# Shaping a nanobody against a DUF4160 domain

An arginine on a helix is the landmark of this site, on a DUF4160 domain-containing protein from Pseudomonadota. Our binder is a nanobody, numbered sequentially along its chain. Every structure and effect here is computed, and none rests on a binding measurement.

The target: MSPVVFRHRGYRFLFYANEGTPREPPHIHVIKDHIDAKFWLWPDVSLAYNDGFDARIVRKLIPIIEAQRGTIERAWNDFFGEAD

The starting nanobody: QVQLVESGGGLVQAGGSLRLSCAASRSISSLGPMGWYRQAPGKQRELVADIYRNGRTKYADSVKGRFTIARDNAKNTAYLQMNSLKPEDTAVYYCNALDYAEGGVDLWGQGTQVTVSS

Folding the sequences together gives this model.
């Protein structure tokens, strides 16, 4: 099970365990109240999928994800990075 | 709450070796990557080495082939073996870990001084 990478104001930012095979570009899921959205990290943080957050919430989530980009990328490599 | 405690720094002649240790103050089942950073006077802190839970490593180009990072998850400890030390390796070395249980907080040690004399 992949743990939550970080939390902010009741939102959970996480990866699903089966992602990265075949490897997608780095991304992060945001979960609250059974609502799921997916954001790409590269080249800029952008919405990939939104299952029910309103547009105001999506706009607020993007700068939060941008601020945590380094943490998310390091966590992505920890979860899905290739071993030697 | 979790603190990282570094040890093993000191003064050494060029060409010498040191081994740094970084132990967590409590059991760390939720820590992700662990790593070492360094900061020389007047410079920005830079990554030296990082090690992931799956054993994959990443090194700064300036230390490749000379430094080796290792991790003992059972002891919640990371190690940095520093060989063939050069005066330009002189810096304060900081241990870092990512704590998933605390919402992705970076944990930092207090730093340990490494001084390489010519």
């Amino acid at each position: 099970m992949s743990p939550v990478v970080f939390r902010h104001r009741g939102y959970r930012f996480l990866f699903y365990a089966n992602e990265g095979t075949p490897r997608e570009p780095p991304h992060i899921h945001v979960i609250k109240d059974h609502i799921d959205a997916k954001f790409w990290l590269w080249p800029d943080v952008s919405l990939a999928y939104n299952d029910g957050f309103d547009a105001r919430i999506v706009r607020k989530l993007i700068p939060i994800i941008e601020a945590q980009r380094g943490t998310i990328e390091r966590a992505w490599n920890d979860f899905f990075g290739e071993a030697d | 709450q979790v603190q990282l405690v570094e040890s093993g720094g000191g003064l050494v002649q060029a060409g010498g070796s040191l081994r740094l240790s970084c132990a967590a103050s409590r059991s760390i089942s939720s820590l992700g990557p662990m790593g070492w950073y360094r900061q020389a006077p007047g410079k920005q802190r830079e990554l030296v080495a990082d090690i992931y839970r799956n054993g994959r490593t990443k090194y700064a180009d300036s230390v490749k082939g000379r430094f080796t990072i290792a991790r003992d998850n059972a002891k919640n400890t990371a190690y940095l073996q520093m060989n063939s030390l050069k005066p330009e390796d002189t810096a304060v070395y900081y241990c870092n870990a990512l704590d998933y249980a605390e919402g992705g907080v970076d944990l930092w040690g207090q730093g340990t001084q490494v001084t390489v004399s010519s």

That arginine is the target's Arg74. Its helix also presents Thr71, Ala75, Asn77, Asp78 and Phe79, followed by a tail from Gly81 to Asp84. Nearby, a strand carries Val5 to Arg7. We compare each candidate with the reference, the best design so far.

## 1. Tyr100Asn

In CDR3, the binder's Tyr100 rests against target Ala75 and Phe79 and hydrogen-bonds to Asp78. With asparagine, predicted binding is far weaker than the reference's. No reliable docking emerges. Asparagine can hydrogen-bond, but probably lacks the reach and surface to cover this hydrophobic patch.

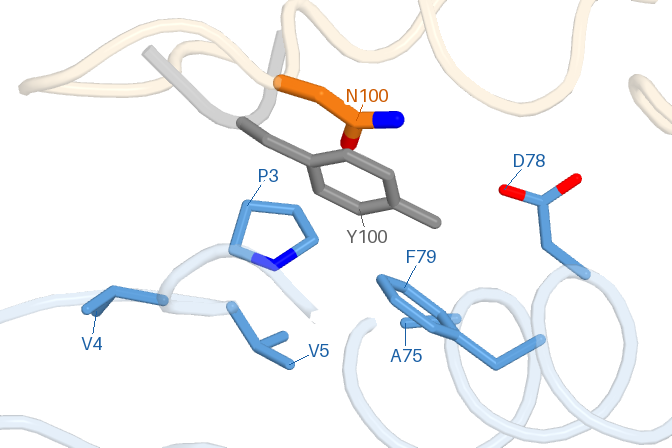
Tyr100Asn overlaid on the earlier pose near Ala75, Asp78 and Phe79, with the old side chain gray, the new one orange and target residues blue. The close-ups each come from a single predicted structure, whose polar contacts are dashed; the description keeps to bonds found in a majority of the models.

## 2. Tyr100Gly

Glycine removes that same side chain altogether. The candidate shows reduced binding in the model. Its placement is again uncertain, consistent with a need for the ring, though nothing here explains why glycine costs less than asparagine.

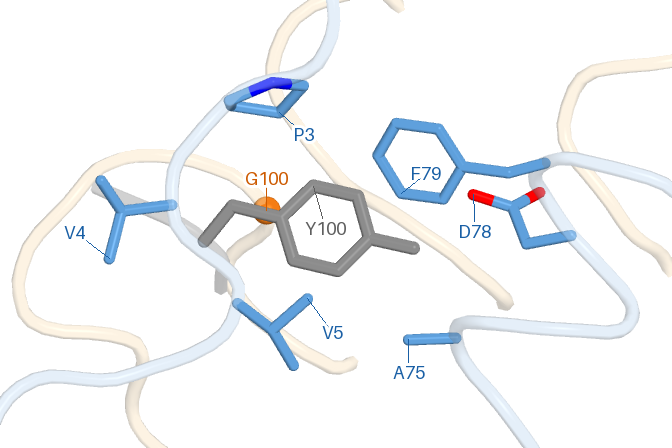
Tyr100Gly overlaid on the earlier pose near Ala75, Asp78 and Phe79.

## 3. Arg56Met

In CDR2, Arg56 hydrogen-bonds to the backbone of target Glu82 and forms a salt bridge with Asp84. The predicted effect of methionine is favorable, and this becomes the reference.

Met56 lies against Asn77 and Gly81. Binder Tyr52 gains a hydrogen bond to Asn77, and Asn54 bonds to the backbone of Asn77 and Asp78. Close packing at the helix end may be worth more than charge pairing with the tail.

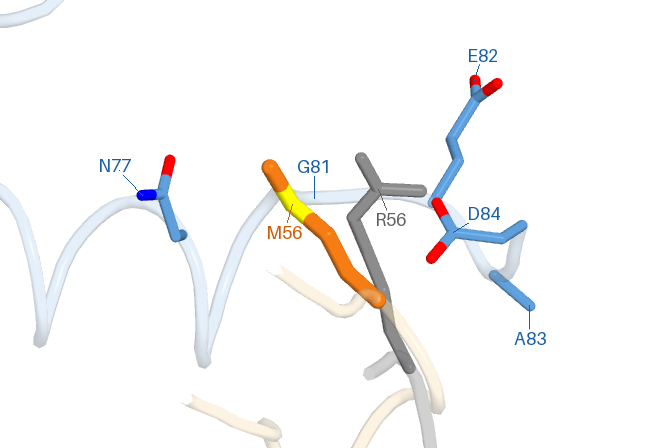
Arg56Met beside target Asn77, Gly81, Glu82 and Asp84.

## 4. Asn96Asp

Asn96, in CDR3, hydrogen-bonds to target Arg74. Aspartate has essentially no effect on computed binding, so we keep asparagine. A salt bridge does form, but binder Asp50 and Asp106 already pair with that arginine, so another acid may add little.

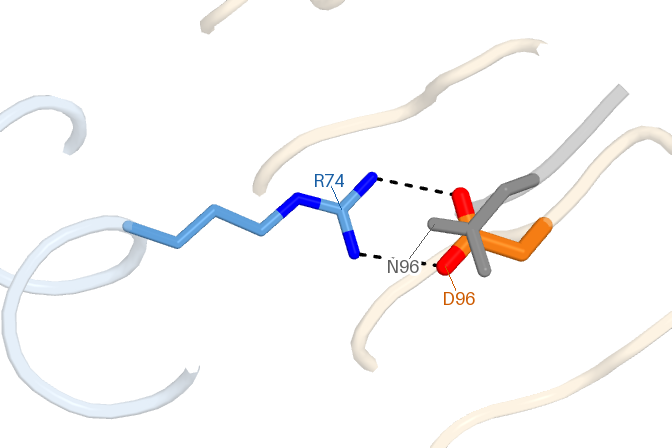
Asn96Asp beside target Arg74.

## 5. Gly32Arg/Asp50Tyr/Asn54Tyr

The binder's Gly32 grazes target Asp78, Asp50 pairs with Arg74, and Asn54 bonds to backbone at Asn77, Asp78 and Gly81. With all three enlarged, the candidate is predicted to bind far less strongly. It finds no convincing pose. Crowding is plausible, but we cannot blame any one substitution.

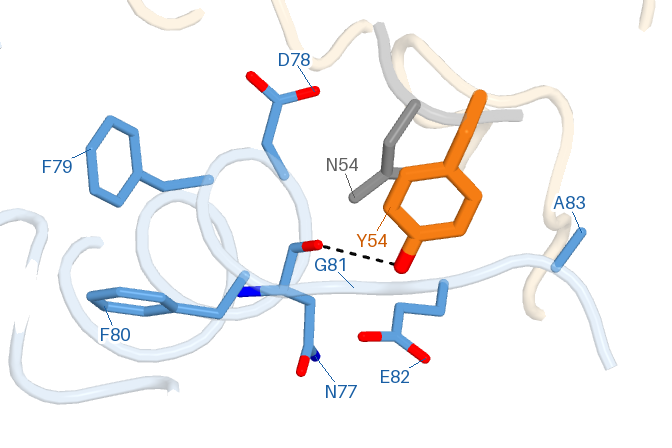
Asn54Tyr beside target Asn77, Asp78 and Gly81.

## 6. Gly103Val

Gly103, in CDR3, brushes the target strand from Val5 to Arg7. With valine, modelled binding is weaker than the reference's. Val103 packs against Arg7, but binder Tyr52 and Asn54 lose hydrogen bonds to the helix. A side chain here may shift how the whole nanobody sits.

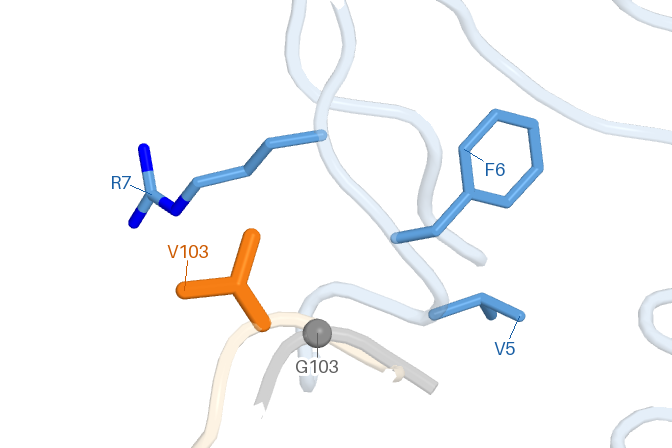
Gly103Val beside target Val5, Phe6 and Arg7.

## 7. Met56Tyr

The binder's Met56 nestles against target Asn77 and Gly81. The tyrosine candidate shows reduced predicted binding. Its ring contacts Gly81 and Glu82 but leaves Asn77, while binder Tyr52 and Thr57 lose their hydrogen bonds to Asn77 and Asp84, respectively. A rigid ring probably fits this corner less well than flexible methionine.

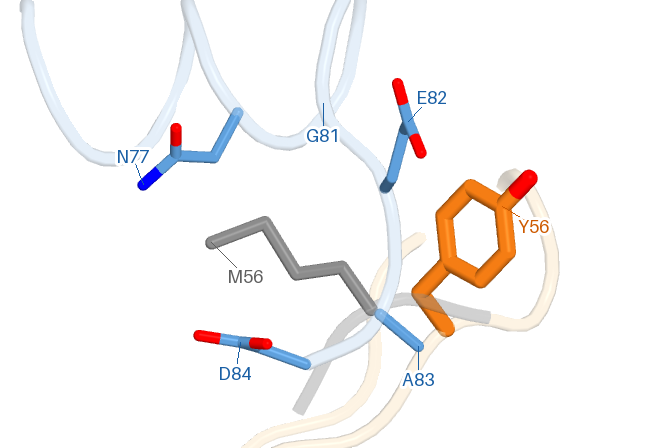
Met56Tyr beside target Asn77, Gly81 and Glu82.

## 8. Asp50Gly/Asn54Ser/Leu98Tyr

Asp50 pairs with target Arg74, Asn54 holds the backbone at the helix end, and Leu98 leans on Thr71. Together, the substitutions are predicted to favor binding, and all three enter the reference.

Gly50 makes no lasting contact. Ser54 keeps the bond to Asn77's backbone and the packing on Gly81. Tyr98 still touches Thr71 and also hydrogen-bonds to Val5's backbone, linking helix and strand. Binder Gly55 gains a backbone bond with Asp84, though Tyr52 loses its bond to Asn77. The new links may outweigh the lost salt bridge, but the credit belongs to the set.

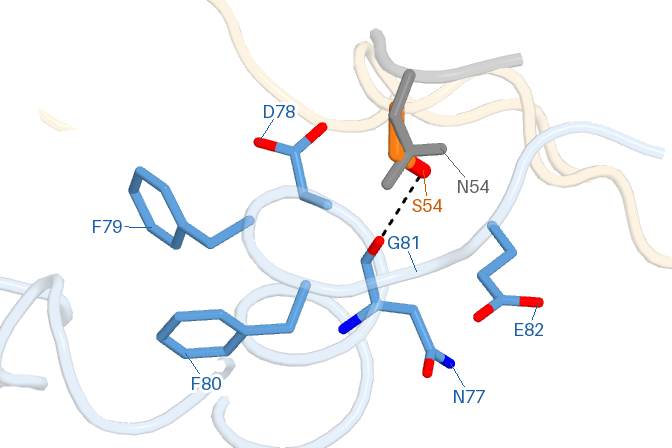
Asn54Ser beside target Asn77, Asp78 and Gly81.

## 9. Pro33Ile/Tyr100Glu/Gly104Val

Pro33, in CDR1, sits against target Arg74 and Asp78, Tyr100 covers Ala75 and Phe79, and Gly104 skims Val5. The computed effect is strongly unfavorable, with no dependable pose. Trading the ring for an acid near Asp78 is a likely contributor, though this candidate cannot isolate it.

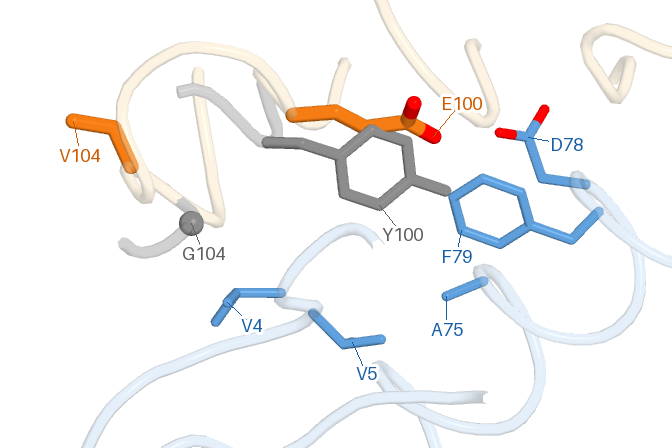
Tyr100Glu and Gly104Val overlaid on the earlier pose near Val5, Ala75, Asp78 and Phe79.

## 10. Tyr52Arg

The binder's Tyr52 lies across target Arg74, Asn77 and Asp78. With arginine, the candidate is expected to bind far less strongly. The model cannot place it with confidence. Presumably we lose a flat packing surface while bringing positive charge close to Arg74.

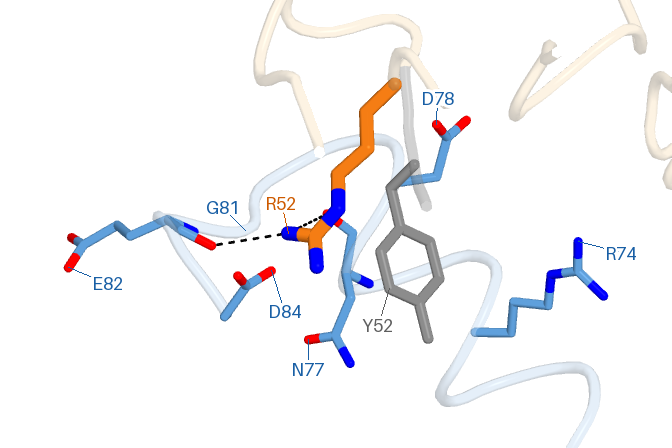
Tyr52Arg beside target Arg74, Asn77 and Asp78.

## 11. Pro33Lys

Now Pro33 changes alone, where it meets target Arg74 and Asp78. With lysine, predicted binding falls far below the reference's, and no clear pose appears. Lysine could in principle pair with Asp78, but repulsion from Arg74 may dominate.

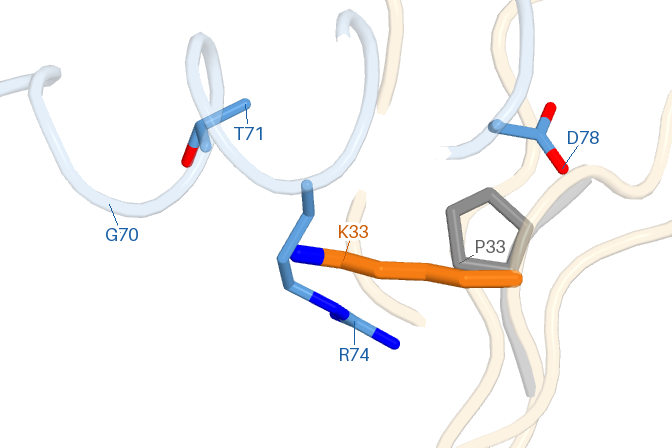
Pro33Lys overlaid on the earlier pose near Arg74 and Asp78.

## 12. Gly55Leu

The binder's Gly55 shares a backbone hydrogen bond with target Asp84. The leucine candidate shows reduced binding in the model. That bond disappears, and leucine only grazes Ala83 and Asp84. Glycine may permit a loop shape that leucine resists.

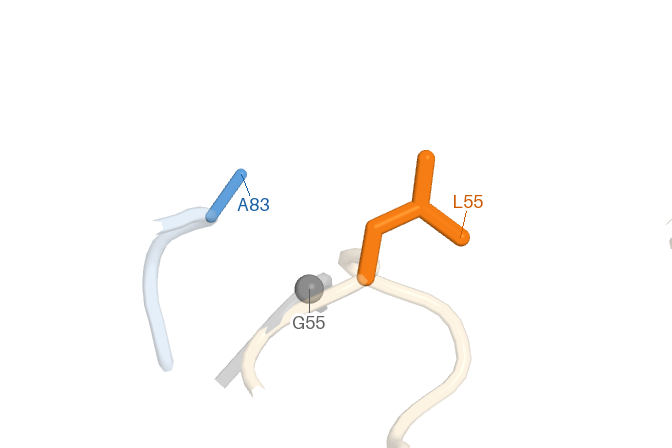
Gly55Leu beside target Ala83.

## 13. Tyr100Asn

We revisit this substitution in the current reference, where Tyr100 still contacts target Ala75, Asp78 and Phe79. The predicted effect is again strongly unfavorable, without a trustworthy pose. The changes adopted since apparently cannot stand in for the ring.

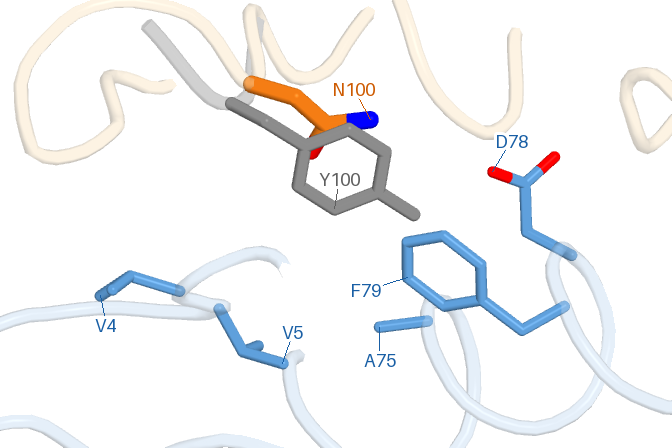
Tyr100Asn overlaid on the earlier pose near Val5, Ala75, Asp78 and Phe79.

## 14. Pro33Phe/Met56Arg/Tyr98Leu

Pro33 touches target Arg74 and Asp78, Met56 touches Asn77, and Tyr98 spans Thr71 and Val5. The combined effect on computed binding is a large loss.

Phe33 packs against Arg74 and bonds through its backbone to Asp78. Arg56 bonds to backbone at Asn77 and Gly81, and Leu98 contacts Arg74 and Ala75. The link from position 98 to Val5 is gone, as are binder Arg53's salt bridge with Asp78 and Ser54's bond to Asn77. Undoing two adopted substitutions may be costly, but we cannot separate the three.

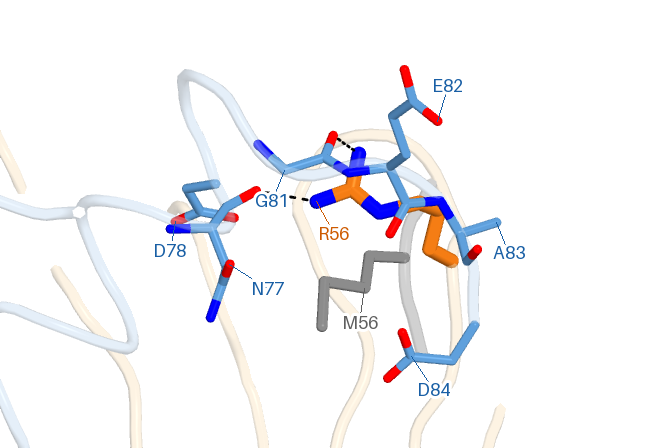
Met56Arg beside target Asn77, Gly81 and Glu82.

## 15. Met56Lys

Met56 rests on target Asn77, near the acidic tail. The lysine candidate is predicted to bind less strongly. Lys56 packs against Glu82 instead, while binder Ser54 loses its hold on Asn77 and Gly81, and Gly55 its bond to Asp84. Again, leaving the helix for the tail seems a poor trade.

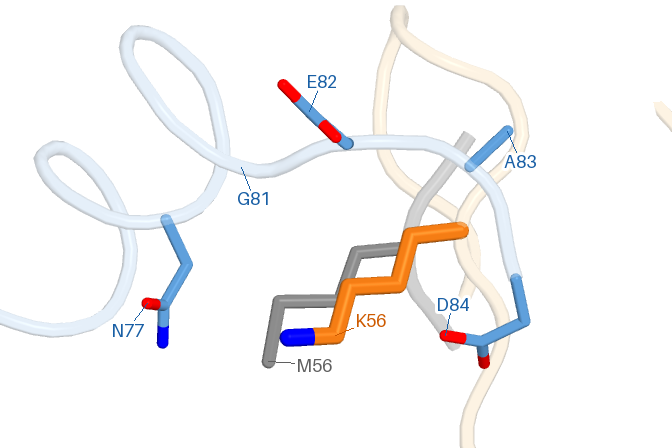
Met56Lys beside target Asn77, Glu82 and Asp84.

## 16. Arg53His/Ser54Lys/Gly103Phe

Arg53 grips target Asp78 through backbone and side chain, Ser54 bonds to Asn77's backbone, and Gly103 here shares a backbone bond with Arg7. Modelled binding is far weaker than the reference's, and the docking is unresolved. Disturbing the helix and strand contacts together may be too much, though individual costs are unknown.

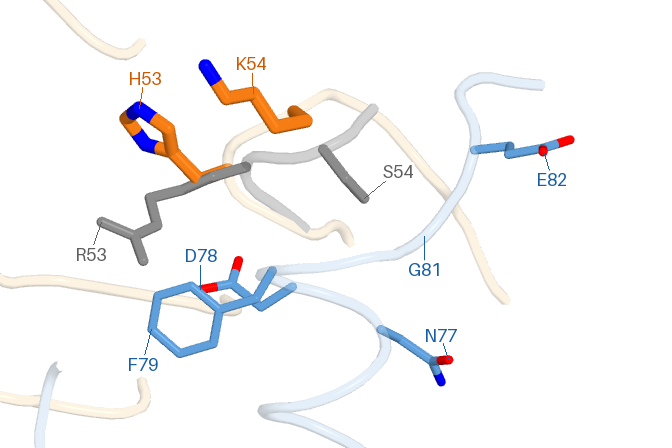
Ser54Lys and Arg53His overlaid on the earlier pose near Asn77, Asp78 and Gly81.

## 17. Pro33Phe

Phenylalanine alone now replaces the proline against target Arg74 and Asp78. The candidate shows improved predicted binding and becomes the reference.

Phe33 packs against Arg74, a good partner for an aromatic face. Unlike proline, it has a backbone NH to offer, and its backbone bonds to Asp78. Binder Tyr100 gains contact with Val5, although Arg53 loses its salt bridge. Candidate 14's loss therefore probably comes from the accompanying substitutions or their combination with this one.

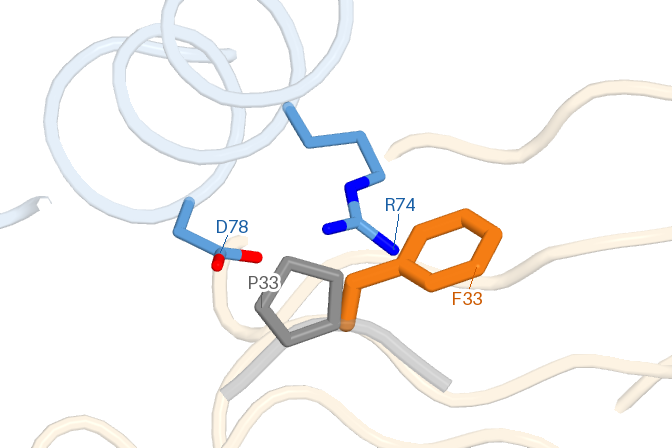
Pro33Phe beside target Arg74 and Asp78.

## 18. Ser54Asp

The binder's Ser54 bonds to the backbone of target Asn77 and touches Gly81. The predicted effect of aspartate is strongly unfavorable. Asp54 merely skirts Gly81 to Ala83, while binder Thr57 lets go of Asp84 and Tyr100 of Val5. A helix end exposes carbonyl oxygens, which serine can donate a hydrogen bond to and aspartate would likely repel.

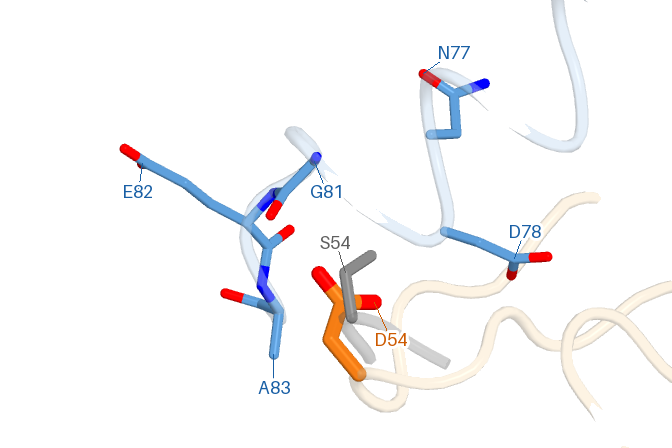
Ser54Asp beside target Asn77, Gly81, Glu82 and Ala83.

## 19. Gly103Arg

Gly103 lightly touches target Val4 through Arg7. Arginine has an unfavorable effect on computed binding. It makes only glancing contact with the strand, and binder Tyr100 loses its packing against target Pro3. As with valine, a side chain here seems to disturb contacts elsewhere.

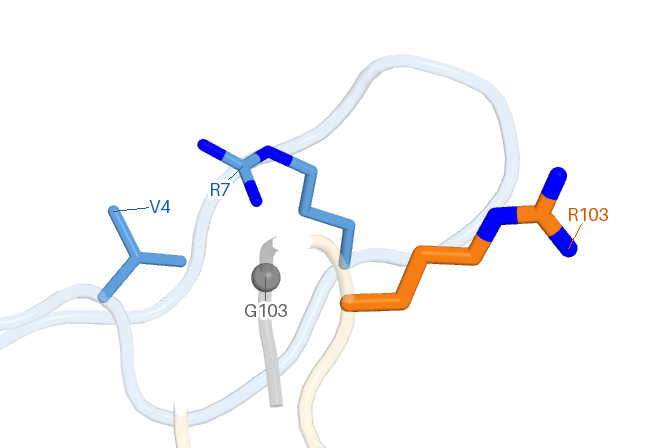
Gly103Arg beside target Val4 and Arg7.

## What the target asks of a binder

The best design is candidate 17, carrying Pro33Phe/Asp50Gly/Asn54Ser/Arg56Met/Leu98Tyr. It is predicted to bind far better than the start, with moderate confidence in the interface.

Its sequence: QVQLVESGGGLVQAGGSLRLSCAASRSISSLGFMGWYRQAPGKQRELVAGIYRSGMTKYADSVKGRFTIARDNAKNTAYLQMNSLKPEDTAVYYCNAYDYAEGGVDLWGQGTQVTVSS

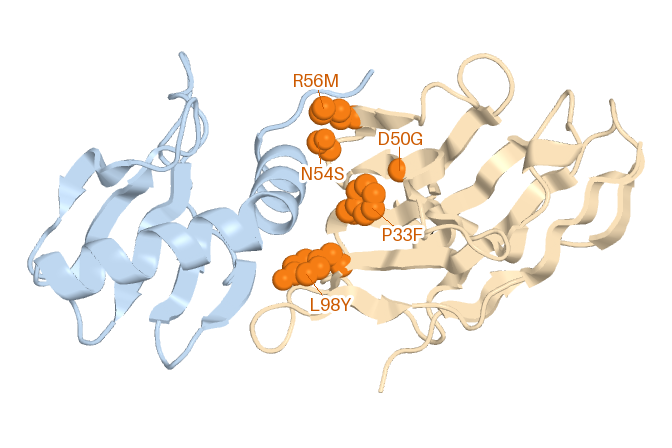
The final complex, with the target pale blue, the binder pale orange and side chains that differ from the start as orange spheres.

The predictions favor aromatic rings along the target helix: the binder's Phe33 and Tyr52 against Arg74, and Tyr100 over Ala75, Asp78 and Phe79. Tyr98, adopted as part of a set, reaches from Thr71 to the strand. Binder Asp106 keeps a salt bridge with Arg74, Arg53 holds Asp78, and Thr57 bonds to Asp84, though none of these is tested alone.

At the helix end, they favor a small, neutral hydrogen-bond donor at binder position 54 and flexible, nonpolar methionine at 56, with glycine kept at 55 and 103. They disfavor removing the ring at 100, positive charge at 33, 52 or 56, and an acid at 54. On this target, close packing and backbone hydrogen bonds appear to count for more than added salt bridges.